# Nanobody edits against a bacterial hemerythrin-like metal-binding protein

The target was a hemerythrin-like metal-binding protein from bacteria.

Target sequence: MSSKLNLIGFTEEYLLDIPEIDEQHKRFFDLLAKIGDAAPDLYKVLDDDEVDAVVDVLDELRDYAMLHFRTEEAYMREVDYPGIAKQKSEHNRFMTDVIRMEAEFMNGSAIPAIKIRNFMHDWYREHILELDKPFSLFYKEKTG

Starting nanobody (numbered sequentially, not by an antibody scheme): EVQLVESGGGLVQAGGSLRLSCVASGITLSGQLMAWYRQPPGNERDWVATIIGERTQYADSVKGRFTVSRDNAKNTLYLQMNSLEPEDTATYYCWDFTDEIWGQGTLVTVSS

Predicted starting complex, target first:
């Protein structure tokens, strides 16, 4: 099944029960879905208007990811989360990869928009389930 | 063999301006994907700006205040920083995405 081509939106399994963070995760997946609205077929060569529309969404995603990571890190500082250094490292690596992929896409690189979308989707899913979930358990213990 | 050398940092008052330079050797900057990062004291390196060809991108925190540019004849990357704020205090690094090389950094201190 080639299901990686269809975005899986925010689901209950992503909930951390930290309302501000959950809202931002939902917003991020909503932004990812907009890439499909910017171009009807992300597998094909995009025309100039489609490229511009995709770039606008990618700019918004990049800026929102930075805001979101700073929000998460602030929550982690609030409770002196021992895993914050690893979280920051993963956040910085993601941002570097997204910046590179967007720049290569804008410069006429062979990298298709669908690869960027799938990279961001898969990274966020894995990051939430593997790193944010353990943080949310620690946060509840400290605050509840 | 490939080297990036930043310069132009220093102490400046809030509201002031500085221009940083990154001189490359061992590579030709024309067409390379290059970036500026900064590391505030006690913090991680943060992305500031990127340039490839004629296209530029900026972090939200510096949009409208900072400008990245390139002088191909001098093989030099620039960062023009205007309307500086104390939050801009950091060591600034240039970065080459292709060769994955950092410069040594140049310290910018913005006093209130």
């Amino acid at each position: 099944m080639s299901s990686k081509l269809n975005l899986i939106g925010f689901t209950e399994e992503y909930l951390l029960d930290i309302p501000e963070i959950d809202e931002q995760h939902k917003r991020f997946f909503d932004l990812l879905a907009k890439i499909g609205d910017a171009a009807p077929d992300l597998y094909k060569v995009l025309d100039d208007d489609e490229v511009d529309a995709v770039v606008d969404v990618l700019d918004e995603l990049r800026d929102y990811a930075m805001l979101h990571f700073r929000t998460e890190e602030a929550y982690m500082r609030e409770v002196d989360y021992p895993g914050i250094a690893k979280q920051k490292s993963e956040h910085n690596r993601f941002m570097t990869d997204v910046i590179r992929m967007e720049a290569e896409f804008m410069n006429g690189s062979a990298i298709p928009a669908i690869k960027i979308r799938n990279f961001m989707h898969d990274w966020y899913r894995e990051h939430i389930l593997e790193l944010d979930k353990p943080f949310s358990l620690f946060y509840k213990e400290k605050t509840g | 063999e490939v080297q990036l050398v930043e310069s132009g940092g220093g102490l400046v008052q809030a509201g002031g301006s500085l221009r940083l330079s990154c001189v490359a050797s061992g590579i030709t900057l024309s067409g390379q994907l290059m970036a500026w990062y900064r590391q505030p004291p006690g913090n991680e390196r943060d992305w500031v700006a990127t340039i490839i060809g004629e296209r530029t991108q900026y972090a939200d925190s510096v949009k409208g205040r900072f400008t990245v540019s390139r002088d191909n004849a001098k093989n030099t990357l620039y960062l023009q920083m205007n309307s500086l704020e104390p939050e801009d205090t950091a060591t600034y690094y240039c970065w080459d995405f292709t060769d994955e090389i950092w410069g040594q950094g140049t310290l910018v201190t913005v006093s209130s």

All structures and changes in binding described here were computed by a model that assessed predicted interfaces, and none was measured.

## I52L and F97Y

In the starting binder, Ile52 in CDR2 lay against the target's Asn107, and Phe97 in CDR3 rested on the target's Thr96 and Arg100. The first variant changed them to leucine and tyrosine, respectively. Predicted binding was weaker, so the starting design remained the parent, the design on which further edits were made.

The variant could not be placed on the target with confidence, which left its contacts unknown. The shifted branch at position 52, the added hydroxyl at 97, or both could have been responsible.

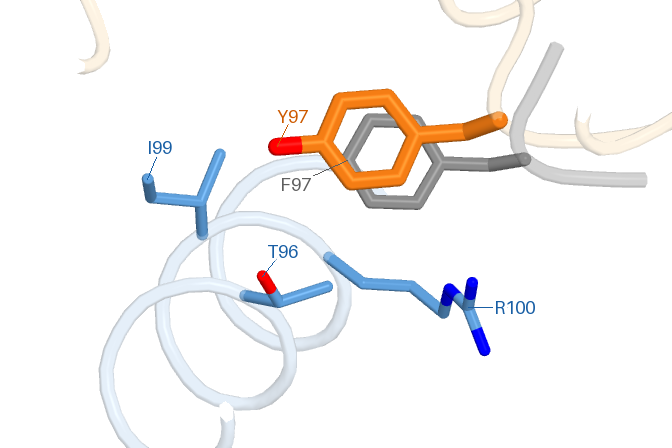
The F97Y edit, with the old side chain in gray, the new one in orange, and target residues Thr96, Ile99 and Arg100 in blue. These views use one predicted model apiece and draw its polar contacts as dashes; some don't hold up in repeat predictions, and the text doesn't count them.

## F97W

The binder's Phe97, in contact with target Thr96 and Arg100, was next changed alone, to tryptophan. This variant was inferior by the score and was dropped. No reliable binding arrangement emerged, so it is only a guess that the larger ring system was hard to accommodate against the target helix.

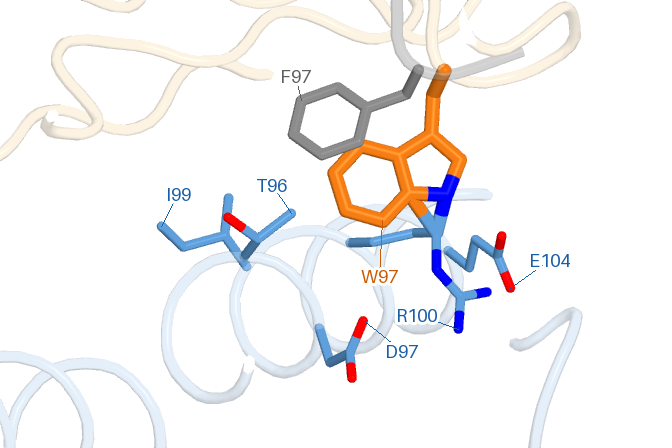
F97W beside target residues Thr96, Asp97, Ile99, Arg100 and Glu104.

## F97Q

Glutamine put a flexible, polar side chain in place of the same binder phenylalanine next to target Thr96 and Arg100. The edit was predicted to impair binding, and the parent kept Phe97. The modelled placement was again uncertain. An amide offers less nonpolar surface than a phenyl ring and costs more to remove from water, which may have counted against it.

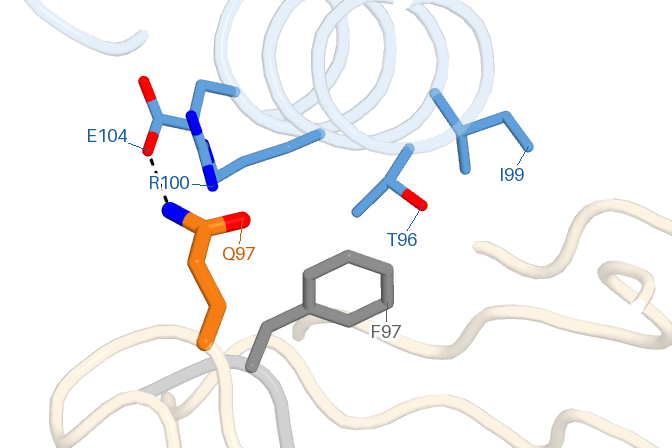
F97Q with target residues Thr96, Ile99, Arg100 and Glu104.

## L33N

Leu33, in the binder's CDR1, touched the target's Arg100 and Ala103 and was replaced by asparagine. Predicted binding became weaker, and the edit was discarded. The model gave no dependable contacts to inspect. Because asparagine is roughly leucine's shape but polar, the result suggested that hydrophobic character mattered opposite the methyl group of target Ala103.

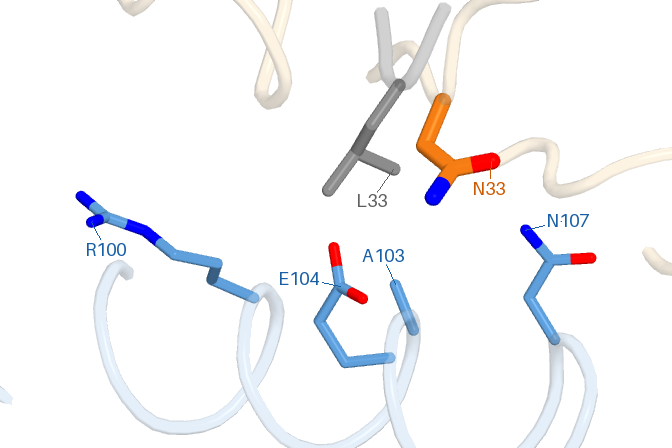
L33N near target residues Arg100, Ala103, Glu104 and Asn107.

## L33D and R55S

This variant put aspartate at binder Leu33, which met target Arg100 and Ala103, and serine at binder Arg55 in CDR2, which lay along target Met106. Together the edits were predicted to impair binding, and neither was kept.

The complex was too uncertain to interpret. A charge in place of leucine and a much shorter side chain at 55 could each have cost nonpolar contact, but their effects could not be separated.

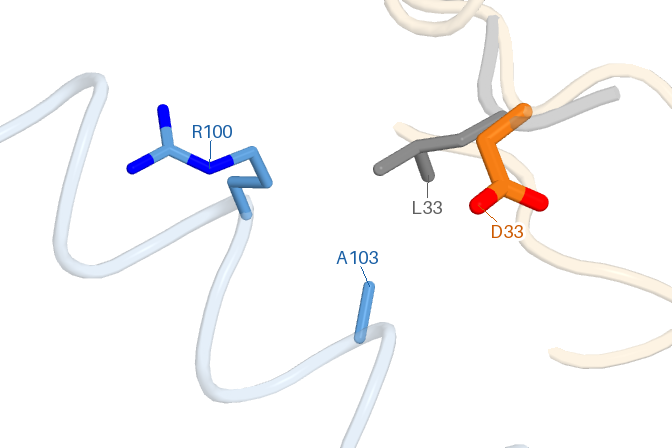
L33D, with the variant superimposed on the parent's pose and target residues Arg100 and Ala103 drawn.

## Q57E

The binder's Gln57 in CDR2 formed a hydrogen bond with target Glu102 and touched target Met106. Glutamate preserved its shape while adding a negative charge. By the score the variant was inferior, so the parent stood.

Although no trustworthy pose was found, electrostatics offered a plausible reason. Glutamate lacks the amide's hydrogen bond donor, and it would have brought a carboxylate close to the target's acidic Glu102 and Asp59.

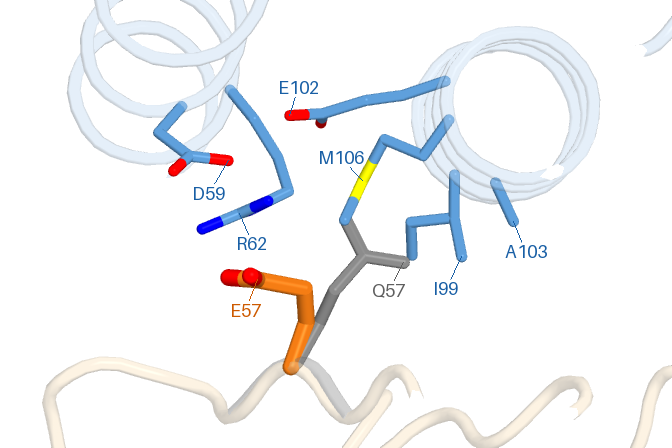
Q57E, with the variant overlaid on the parent's pose, among target residues including Asp59, Arg62, Glu102 and Met106.

## Q57K and Y58K

Two neighbouring CDR2 residues of the binder became lysine: Gln57, which contacted target Glu102 and Met106, and Tyr58, which only grazed target Arg62. Predicted binding was stronger, and this variant became the parent.

Lys57 gave up the hydrogen bond to Glu102 but stayed against Met106 and formed a salt bridge with the target's Asp59. Lys58 made as little contact with Arg62 as the tyrosine had. The new charge pair was the likelier source of the gain, though the two edits were not tested apart.

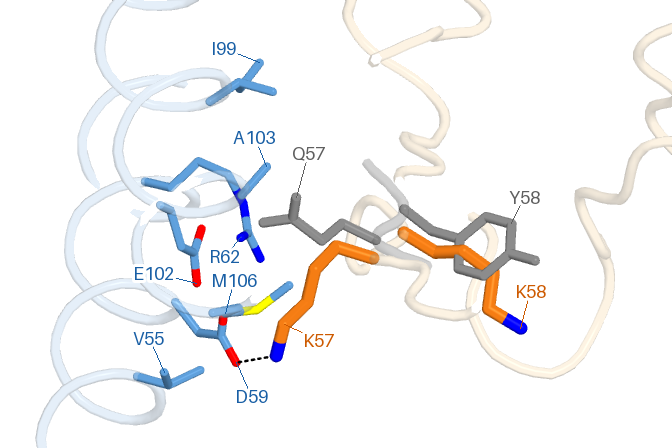
Q57K and Y58K with target residues including Asp59, Arg62, Glu102 and Met106.

## K57I

Isoleucine replaced the binder's new Lys57, which paired with target Asp59 and lay against target Met106. The change was predicted to impair binding, and lysine stayed. Ile57 touched the target's Glu102 and Met106 but no longer reached Asp59. Nonpolar contact alone apparently could not replace a positive charge between these acidic residues.

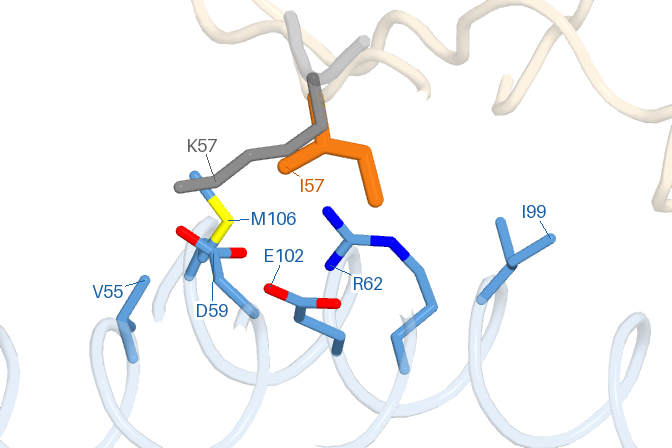
K57I amid target residues including Val55, Asp59, Glu102 and Met106.

## I52V

In the parent, binder Ile52 contacted the target's Ala103 and Asn107. Valine shortened it by one carbon while keeping the branch next to the backbone. Predicted binding was much stronger, and the edit was carried forward.

Val52 kept those contacts and added target Met106. Nearby, binder Leu33 moved from the target's Arg100 to Glu104 and Asn107, while binder Phe97 lost touch with target Thr96. That a smaller residue reached more of the target suggested that trimming it let the binder settle more snugly against the helix.

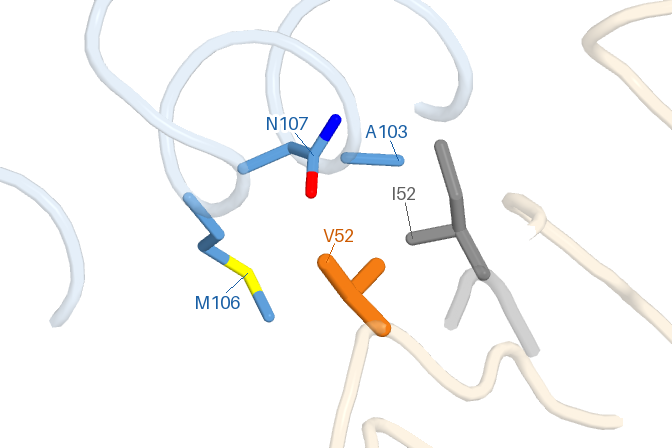
I52V opposite target residues Ala103, Met106 and Asn107.

## L33Y

Binder Leu33, now resting on target Glu104 and Asn107, was exchanged for tyrosine. The variant was far inferior by the score and was set aside. Tyr33 touched the same residues and also target Ala103, so the contacts did not explain the loss. One possibility is that the large, rigid ring disturbed the close fit around binder Val52.

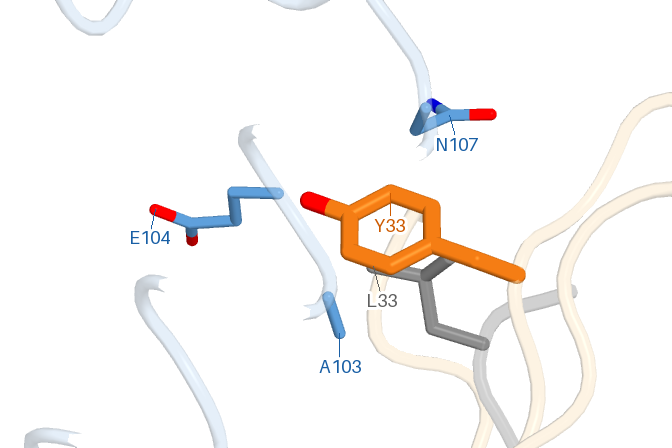
L33Y facing target residues Ala103, Glu104 and Asn107.

## L33I and K58Y

Here the binder's Leu33, against target Glu104 and Asn107, became isoleucine, and its Lys58, at the fringe of target Arg62, reverted to tyrosine. Predicted binding was about the same, and the parent retained Leu33 and Lys58.

Ile33 contacted target Ala103 and Glu104, while Tyr58 only brushed Arg62. Unless opposing effects cancelled, position 33 accepted another aliphatic residue of the same size, and the choice between lysine and tyrosine at 58 mattered little.

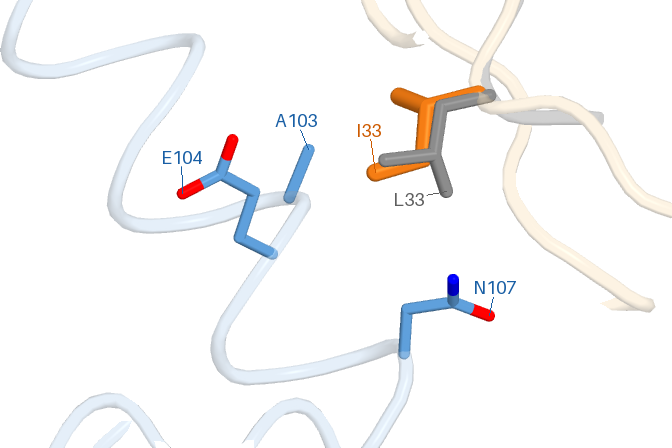
L33I alongside target residues Ala103, Glu104 and Asn107.

## E54D

Glu54 in the binder's CDR2 had no persistent contact with the target and was shortened to aspartate. The variant was comparable to the parent by the score and was not adopted. Asp54 found no steady partner either, as might be expected of an edit that preserved the charge outside the contact surface.

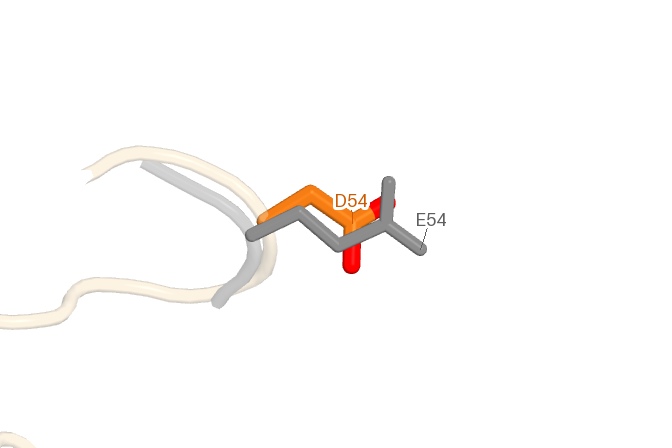
E54D, with no target residue near enough to be drawn.

## R55T

In the parent, binder Arg55 formed a salt bridge with target Asp52 and lay against target Met106. Replacing it with threonine was predicted to impair binding greatly, so arginine remained.

Thr55 still touched Met106, but the salt bridge was gone, as was a hydrogen bond elsewhere between the binder's framework Glu44 and target Asn92. The loss of charge, the loss of length or a shift of the whole binder could have contributed.

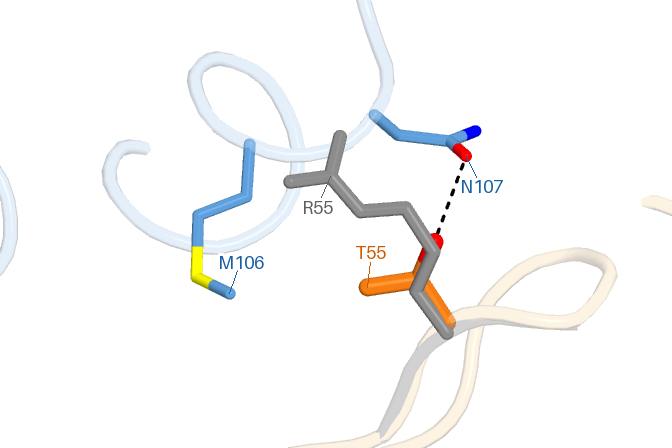
R55T, with the parent superimposed on the variant's pose and target residues Met106 and Asn107 drawn.

## R55K

The same binder arginine, with its contacts to target Asp52 and Met106, was then changed to lysine. Predicted binding was essentially unchanged, and the parent kept Arg55.

Lys55 contacted Met106 without forming the salt bridge. Losing that bridge was therefore unlikely to be the whole explanation for the threonine result. What seemed to matter was a long, positively charged side chain, able to cover the methionine and complement the acidic surface nearby.

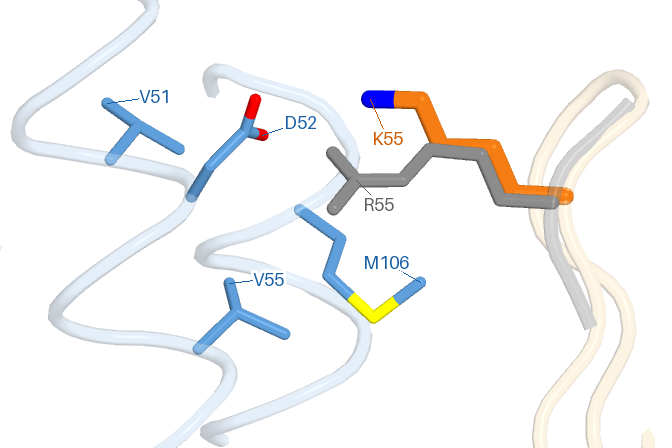
R55K near target residues Val51, Asp52, Val55 and Met106.

## F97I

Binder Phe97, which by now sat against target Ile99 and Arg100, was replaced by isoleucine. The variant was superior by the score and became the parent.

Ile97 itself touched only Arg100, and the gains appeared at the target's Thr96. The binder's framework Tyr37 recovered the hydrogen bond it had made there in the starting design, and binder Trp95 in CDR3 came into contact with the same threonine. A compact hydrophobic residue probably let these neighbours approach. That reading also fitted the results with bulky tryptophan and polar glutamine, although those were tried on an earlier parent.

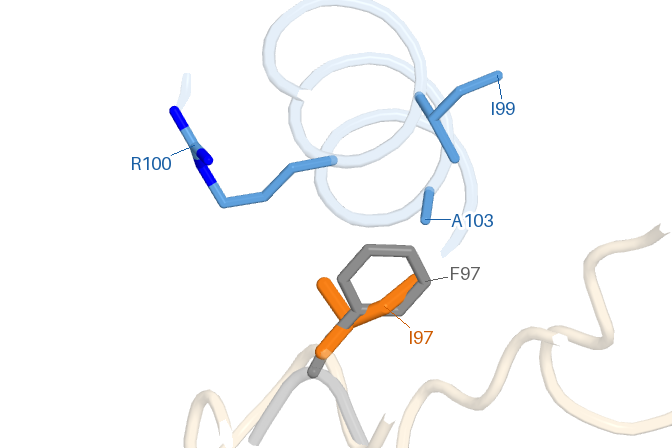
F97I with target residues Ile99, Arg100 and Ala103.

## K57P

Proline was substituted for binder Lys57, the salt bridge partner of target Asp59 and a neighbour of target Met106. Predicted binding was weaker, and the edit was rejected.

Pro57 kept only the Met106 contact, and a new contact between binder Arg55 and target Val55 did not compensate. As with isoleucine, the missing charge pair was the likely cause, and proline may also have constrained the backbone unfavourably.

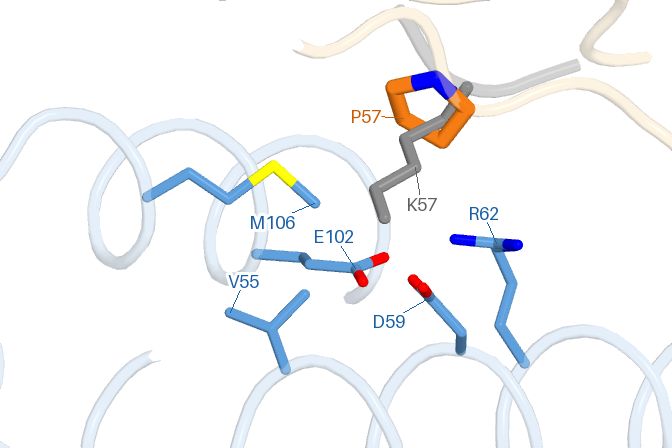
K57P among target residues Val55, Asp59, Arg62, Glu102 and Met106.

## The design with I52V, Q57K, Y58K and F97I

The best design overall carried these four edits. Its predicted binding was much stronger than that of the starting nanobody, and its interface was modelled with confidence.

Final sequence: EVQLVESGGGLVQAGGSLRLSCVASGITLSGQLMAWYRQPPGNERDWVATIVGERTKKADSVKGRFTVSRDNAKNTLYLQMNSLEPEDTATYYCWDITDEIWGQGTLVTVSS

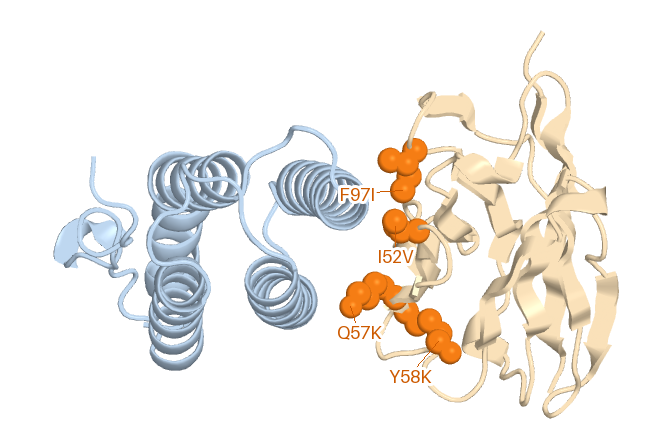
The whole final complex, with the target in pale blue, the binder in pale orange and the side chains that differ from the start as orange spheres.

## What this target wants from a binder

The predictions favoured compact aliphatic side chains along the target helix that carries Arg100, Ala103, Met106 and Asn107. On the binder, that meant valine at 52, isoleucine at 97 and leucine, or probably isoleucine, at 33. Both single edits that improved predicted binding made a hydrophobic residue smaller, and both gave neighbouring residues new contacts.

Near the target's acidic Asp52, Asp59 and Glu102, the model preferred long, positive side chains that could also lie against Met106: arginine or lysine at binder position 55, and lysine at 57. Binder positions 54 and 58 appeared to matter little in the few edits tried.

Unedited binder residues completed the modelled interface, although their importance went untested. Tyr37 and Trp95 met target Thr96, Glu44 met target Asn92, and Trp47 lay across target Arg62, Met66 and Ile99. Binder Asp60 remained close to the like charge of target Asp63.

The predictions argued against large aromatic or polar residues at binder positions 33 and 97, a short neutral residue at 55, and an acidic residue or the loss of the positive charge at 57.